# Editing a minibinder against the thyroglobulin type-1 domain of nidogen-1

Target, the thyroglobulin type-1 domain of human nidogen-1: KTRCQHEREHILGAAGATDPQRPIPPGLFVPECDAHGHYAPTQCHGSTGYCWCVDRDGREVEGTRTRPGMTPPC

Starting design, a 75-residue minibinder: SEEKKIIKELFKDIEEILKNNKGFTEAEKKKIRDKMKEILKYAKESPKLAKLAAKSFFKSVKKDAEELKKEAEKN

Predicted structure:
Amino acid sequence: KTRCQHEREHILGAAGATDPQRPIPPGLFVPECDAHGHYAPTQCHGSTGYCWCVDRDGREVEGTRTRPGMTPPC
Amino acid sequence: SEEKKIIKELFKDIEEILKNNKGFTEAEKKKIRDKMKEILKYAKESPKLAKLAAKSFFKSVKKDAEELKKEAEKN
């Protein structure tokens, strides 16, 4: 498993999302992994609508966090 | 509960961020406040999970505010 997949599993496990009867808690951020399991280059928080770019390690690229309705330059 | 108390303290900090950062639009503030209400409702049945979500949400709002502040300083 990739770093992104491990991070998702850790966060979802801590949030109890492995129980199909429990939805993901509101406000929780879970990183998005692409079809190959790597971090998707654009990450967004659905609760705020802000998006940002990440590097290959999932680290936010400084200065790329963008307001709702705009697309960061990834 | 102790979790609910911690959640309310985090939300007090979020409200201060919204008050002190003029860069947030009224629509953005409303969205953030509505989410805080959702988290408090969720805390009634799942306080420990709600605390986890509240901490995640606070970090995100704080980062959004820091970015808005940096943009204001550049202009």
């Amino acid at each position: 498993k990739t770093r992104c997949q491990h991070e998702r599993e850790h966060i979802l496990g801590a949030a109890g999302a492995t129980d199909p009867q429990r939805p993901i808690p509101p406000g929780l951020f879970v990183p998005e992994c692409d079809a190959h399991g790597h971090y998707a280059p654009t990450q967004c928080h659905g609760s705020t609508g802000y998006c940002w770019c990440v590097d290959r390690d999932g680290r936010e690229v400084e200065g790329t966090r963008t307001r709702p309705g705009m697309t960061p330059p990834c | 509960s102790e979790e609910k108390k911690i959640i309310k303290e985090l939300f007090k900090d979020i409200e201060e961020i919204l008050k002190n950062n003029k860069g947030f639009t009224e629509a953005e503030k409303k969205k953030i406040r509505d989410k805080m209400k959702e988290i408090l409702k969720y805390a009634k049945e799942s306080p420990k999970l709600a605390k986890l979500a509240a901490k995640s949400f606070f970090k995100s709002v704080k980062k959004d505010a820091e970015e808005l502040k940096k943009e204001a300083e550049k202009n």

The site on the target consisted largely of loops. At one end, A14, A15 and the stretch from P25 to F29 offered mostly nonpolar surface. The middle, from H45 to Y50, presented hydroxyls and exposed backbone, and the far end carried the charged E60, E62, R65 and R67. The binder met this surface mainly with its second and third helices.

Every structure and binding outcome described here was predicted by computation rather than measured. Each design was made from the best one so far, the incumbent, and compared with it.

## 1. D64N

Binder D64, in helix 3, lay against target Y50 and formed a salt bridge with target R65. Replacing it with asparagine was predicted to be neutral, and the starting design remained the incumbent. N64 kept the Y50 contact and hydrogen-bonded to R65, suggesting that an amide could stand in for the charge.

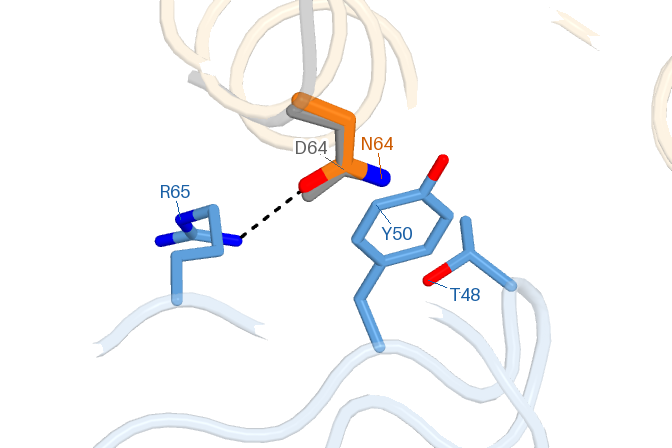
D64N beside target T48, Y50 and R65, with the old side chain gray, the new one orange and target residues blue. Dashes in these pictures mark polar contacts in a single prediction; the text goes by what most predictions agree on, which may be fewer bonds.

## 2. F24D + A53V + D64Y

The binder's loop residue F24 grazed target Y50 and R67. In helix 3, A53 touched target P25 and L28, and D64 met target Y50 and R65. The combination was predicted to be strongly deleterious and was discarded. No reliable bound arrangement emerged, so contacts could not identify the cause.

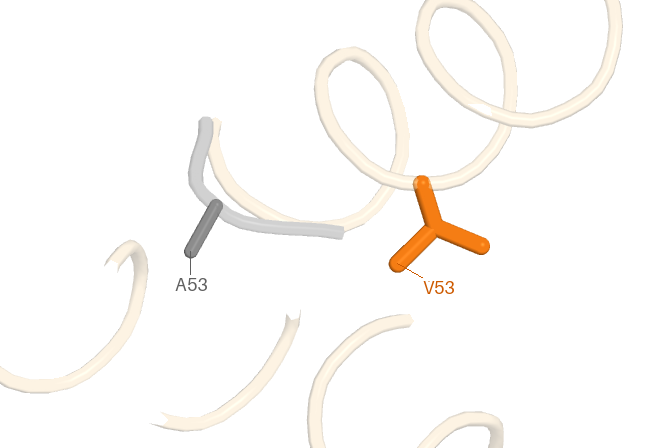
A53V, with the old binder laid onto the new pose and no target residue near enough to draw.

## 3. K35S

Binder K35, in helix 2, rested on target P26, G27 and S47. Serine was predicted to be beneficial, and this design became the incumbent. S35 hydrogen-bonded to the backbone of target S47, while binder K31 gained contact with that residue and binder F24 with target Y50. A compact polar side chain probably fitted between the target loops more easily than lysine.

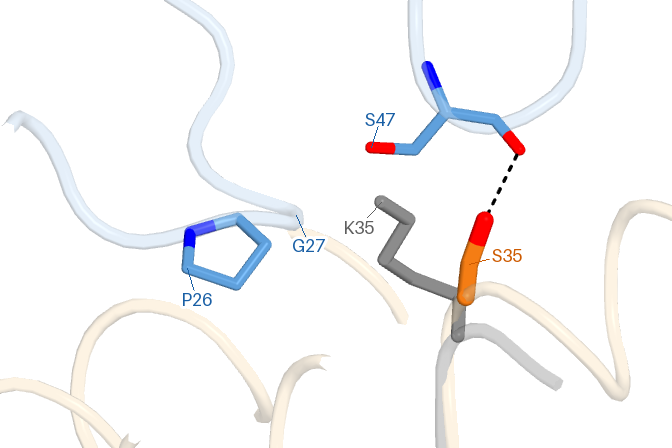
K35S with target P26, G27 and S47.

## 4. S35E + F57S + K63Q

Binder S35 bonded to the backbone of target S47. In helix 3, F57 covered target G27, S47 and T48, and K63 paired with target E60 beside target R65. The predicted effect was strongly deleterious, and the incumbent stood.

E35 hydrogen-bonded to target G27 and S47, S57 to target S47, and Q63 to target R65. These bonds may not have repaid the lost aromatic packing and salt bridge, though no single edit could be blamed.

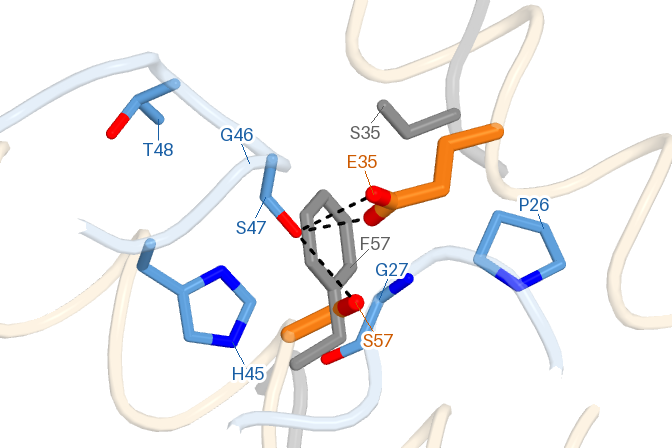
F57S and S35E with target P26, G27 and H45 through T48.

## 5. E38V + E67D

Binder E38, in helix 2, touched target P26, while E67, in helix 3, lay along target G63 and R65. The pair was predicted to be strongly deleterious and was dropped. V38 still touched P26. D67 formed a salt bridge with R65 but sat close to target E60, which lost its pairing with binder K63. Repulsion between the acids may have contributed.

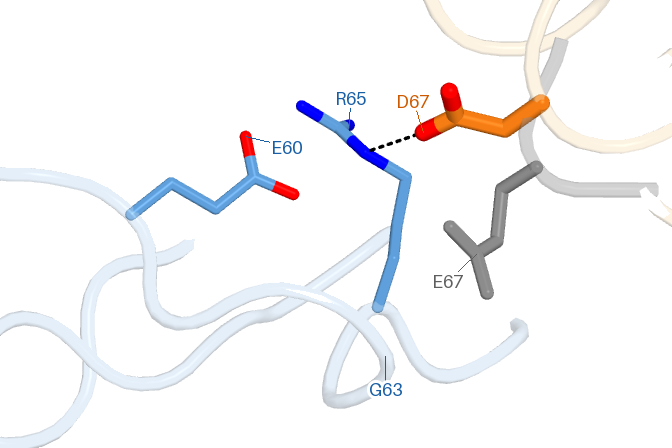
E67D with target E60, G63 and R65.

## 6. S46D + E67Q

Binder S46, in a loop, had no steady partner on the target, and E67 lay against target G63 and R65. Together the edits were predicted to be beneficial, and both were carried forward. D46 formed a salt bridge with target R22, while Q67 kept the old contacts and added a hydrogen bond to the backbone of target G63. Either could have helped, as could removing a negative charge near the target's acids.

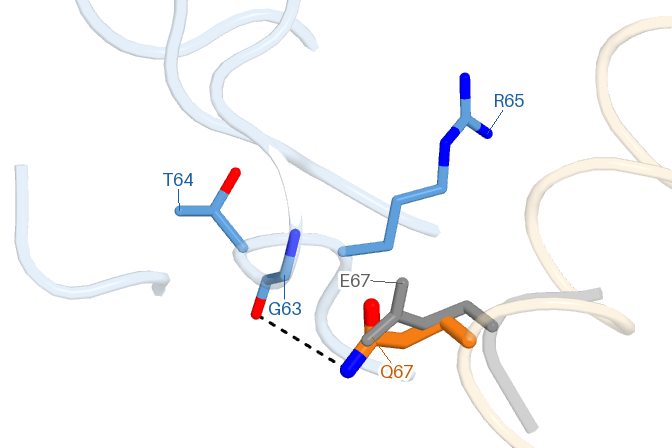
E67Q with target G63, T64 and R65.

## 7. K31R + A53Q + S60E

Binder K31, in helix 2, bonded to the backbone of target G46 and touched target S47 and T48. In helix 3, A53 met target P25 and L28, while S60 touched target H45 and hydrogen-bonded to target R65. Predicted to be beneficial, the trio gave a new incumbent.

R31 bonded to the backbones of both G46 and S47, and Q53 to that of target P26. Binder E60 lay on target F29 and H45 and formed a salt bridge with R65. These polar contacts plausibly shared the credit, outweighing the loss of the bridge between binder D46 and target R22.

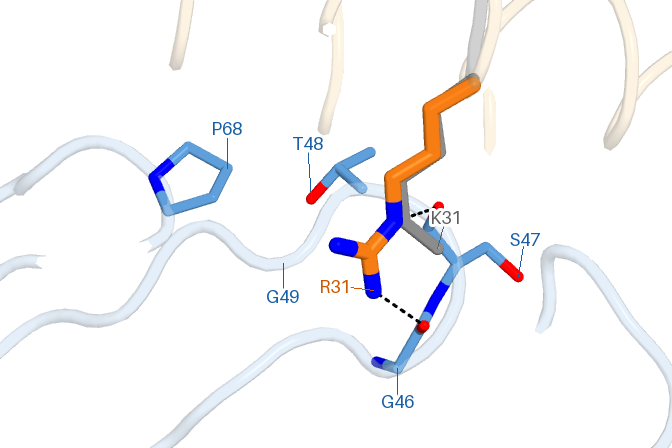
K31R with target G46 through G49 and P68.

## 8. E2K + Q53G + E60S

Binder E2, in helix 1, made no lasting target contact. Q53 engaged target P25 and P26, and binder E60 engaged target F29, H45 and R65. The set was predicted to be neutral and was not kept.

K2 remained without a partner and G53 only brushed the target. However, S60 recovered its hydrogen bonds to R65, and binder Y42 gained contacts with target R22 and P23. Such compensation may explain why Q53 and binder E60 seemed replaceable.

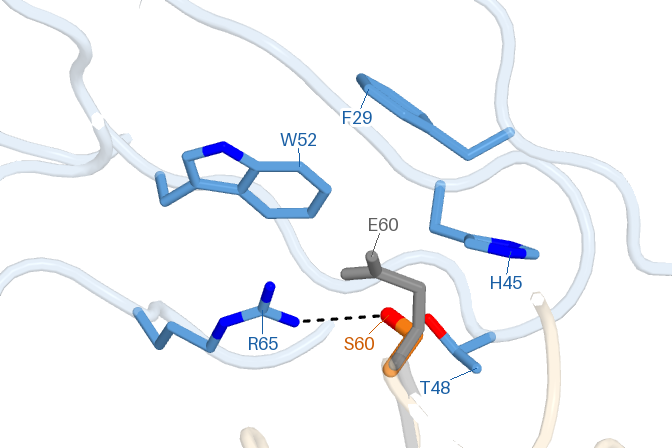
Binder E60S with target F29, H45, T48, W52 and R65.

## 9. R31Y + Q53W + K63L

Binder R31 bonded to the target backbone at G46 and S47, Q53 did so at P26, and K63 lay beside target R65. These replacements were predicted to be strongly deleterious, leaving the incumbent in place. The binder could not be placed with confidence. Bulky rings may have crowded the target loops, but no contacts were available to check this.

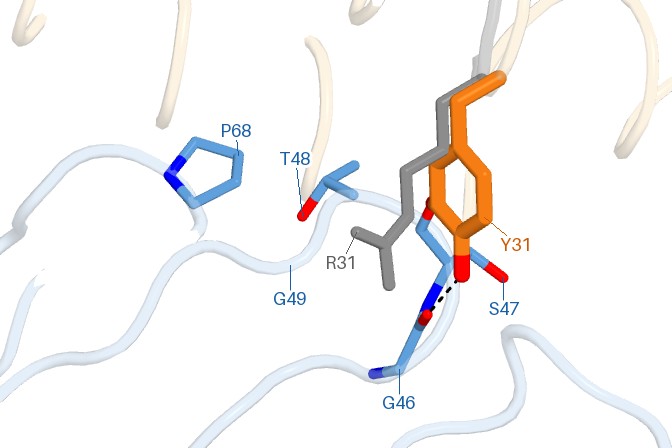
R31Y with target G46 through G49 and P68.

## 10. G23Q + Q53M + L68I

The binder's loop residue G23 bonded through its backbone to target R67, and Q53 engaged target P25 and P26. L68, in helix 3, skimmed target Y50 and R67. The change was predicted to be deleterious and was set aside.

Q23 kept the backbone bond and I68 made fuller contact, while M53 touched both prolines without a hydrogen bond. Binder K70 also lost its salt bridge with target E62. Since glycine at position 53 had been tolerated in design 8, the missing hydrogen bond alone seemed an insufficient explanation.

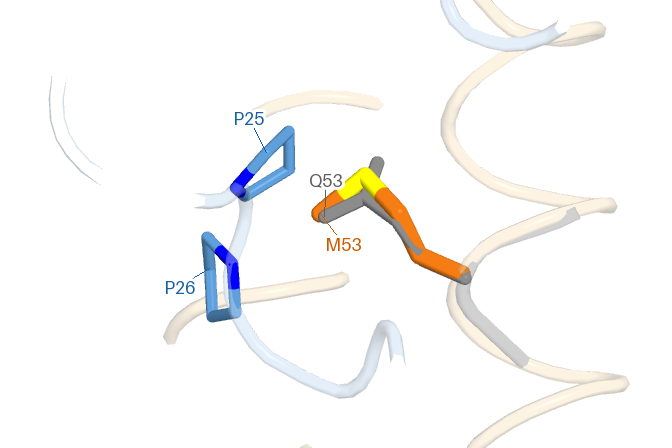
Q53M with target P25 and P26.

## 11. Q67Y

Binder Q67 rested against target G63 and R65. Tyrosine here was predicted to be deleterious, so glutamine stayed. The ring touched target Y50, R65 and R67 but left G63, and the bridge from binder K70 to target E62 again disappeared. The added packing may have come at the expense of the fit along that target loop.

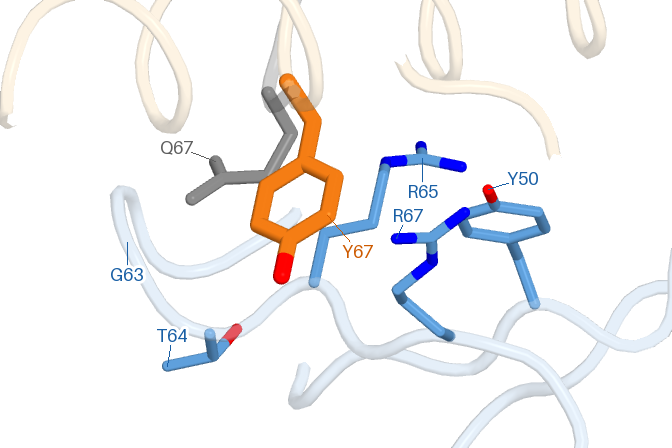
Q67Y with target Y50, G63, T64, R65 and R67.

## 12. F57L + D64N + K74A

Binder F57 touched target G27, H45, S47 and T48, with a bond between its backbone and that of G27. D64 met target Y50 and R65, while K74, at the end of helix 3, had no steady target contact. A slightly beneficial effect was predicted, and all three edits entered the incumbent.

L57 kept only the backbone bond, and binder I32 gained contact with target T48. N64 stayed on Y50 and hydrogen-bonded to target T48 and R65, while A74 remained unengaged. D64N alone had been neutral in an earlier background, so the source of the small gain was uncertain.

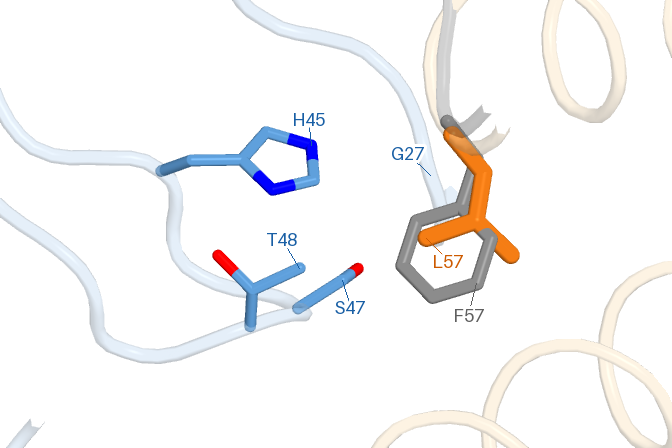
F57L with target G27, H45, S47 and T48.

## 13. S35T

By this stage binder S35 made only glancing contact with target S47. Threonine was predicted to be slightly beneficial and was retained. T35 nestled against target P26 and S47, its extra methyl group probably filling a small gap without the length of lysine or glutamate.

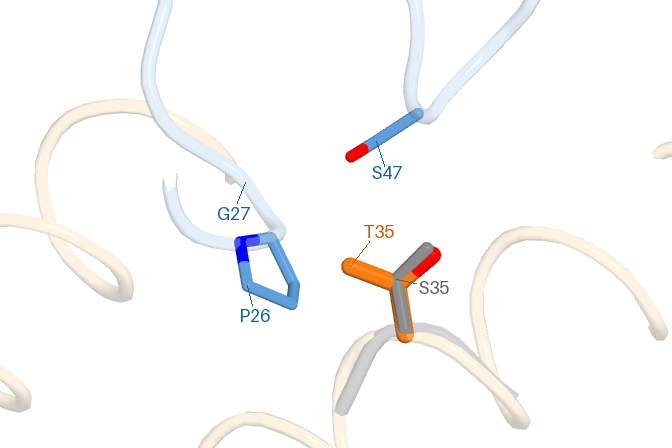
S35T with target P26, G27 and S47.

## 14. V61S + N64V

Binder V61, in helix 3, scarcely reached target T48, while N64 bonded to target T48 and R65 and lay on target Y50. The two edits were predicted to be strongly deleterious, and neither was kept. S61 had no steady target contact, and V64 retained only the Y50 packing. Losing the amide's hydrogen bonds was a likely cause, although serine may also have weakened the helix.

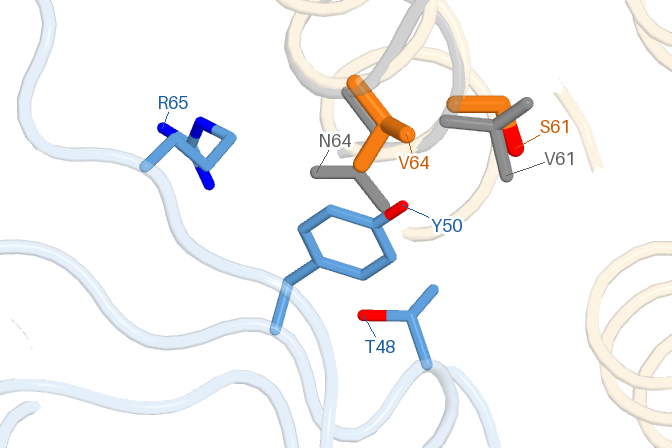
N64V and V61S with target T48, Y50 and R65.

## What the target favored

Design 13 was the best overall and was predicted to be far better than the start. It carried K31R + K35T + S46D + A53Q + F57L + S60E + D64N + E67Q + K74A.

Final sequence: SEEKKIIKELFKDIEEILKNNKGFTEAEKKRIRDTMKEILKYAKEDPKLAKLQAKSLFKEVKKNAEQLKKEAEAN

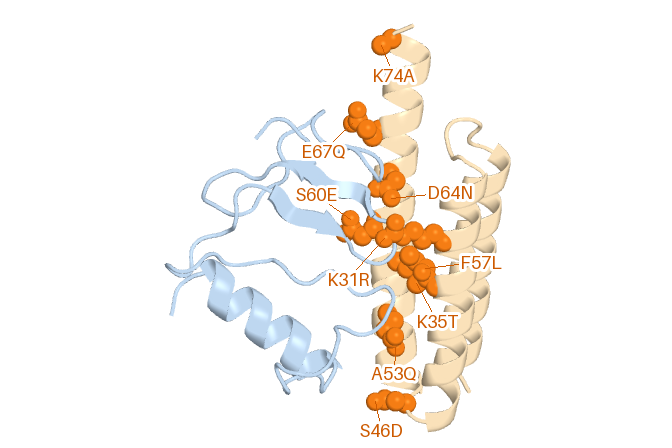
The final complex, with the target pale blue, the binder pale orange and side chains that differ from the start as orange spheres.

The predictions favored polar side chains sized to fit the target's loops. The clearest case was binder position 35, where single edits supported serine and then threonine beside target P26 and S47. Position 64 accepted aspartate or asparagine, both able to bond to target R65, and position 67 did best with glutamine. Binder R31 and Q53, which bonded to the target backbone, and binder E60, which paired with target R65, were supported only as a group, and the latter two appeared replaceable.

Around these positions, binder Y42, L49, L52 and S56 covered the nonpolar end of the site. At the charged end, binder E28, K63 and K70 paired with target R67, E60 and E62, respectively.

The predictions disfavored tyrosine at binder position 67. With less certainty, because the edits came in groups, they also disfavored aspartate at 67, glutamate at 35, serine at 57, loss of lysine at 63, and hydrophobic or aromatic replacements at 31, 53 and 64.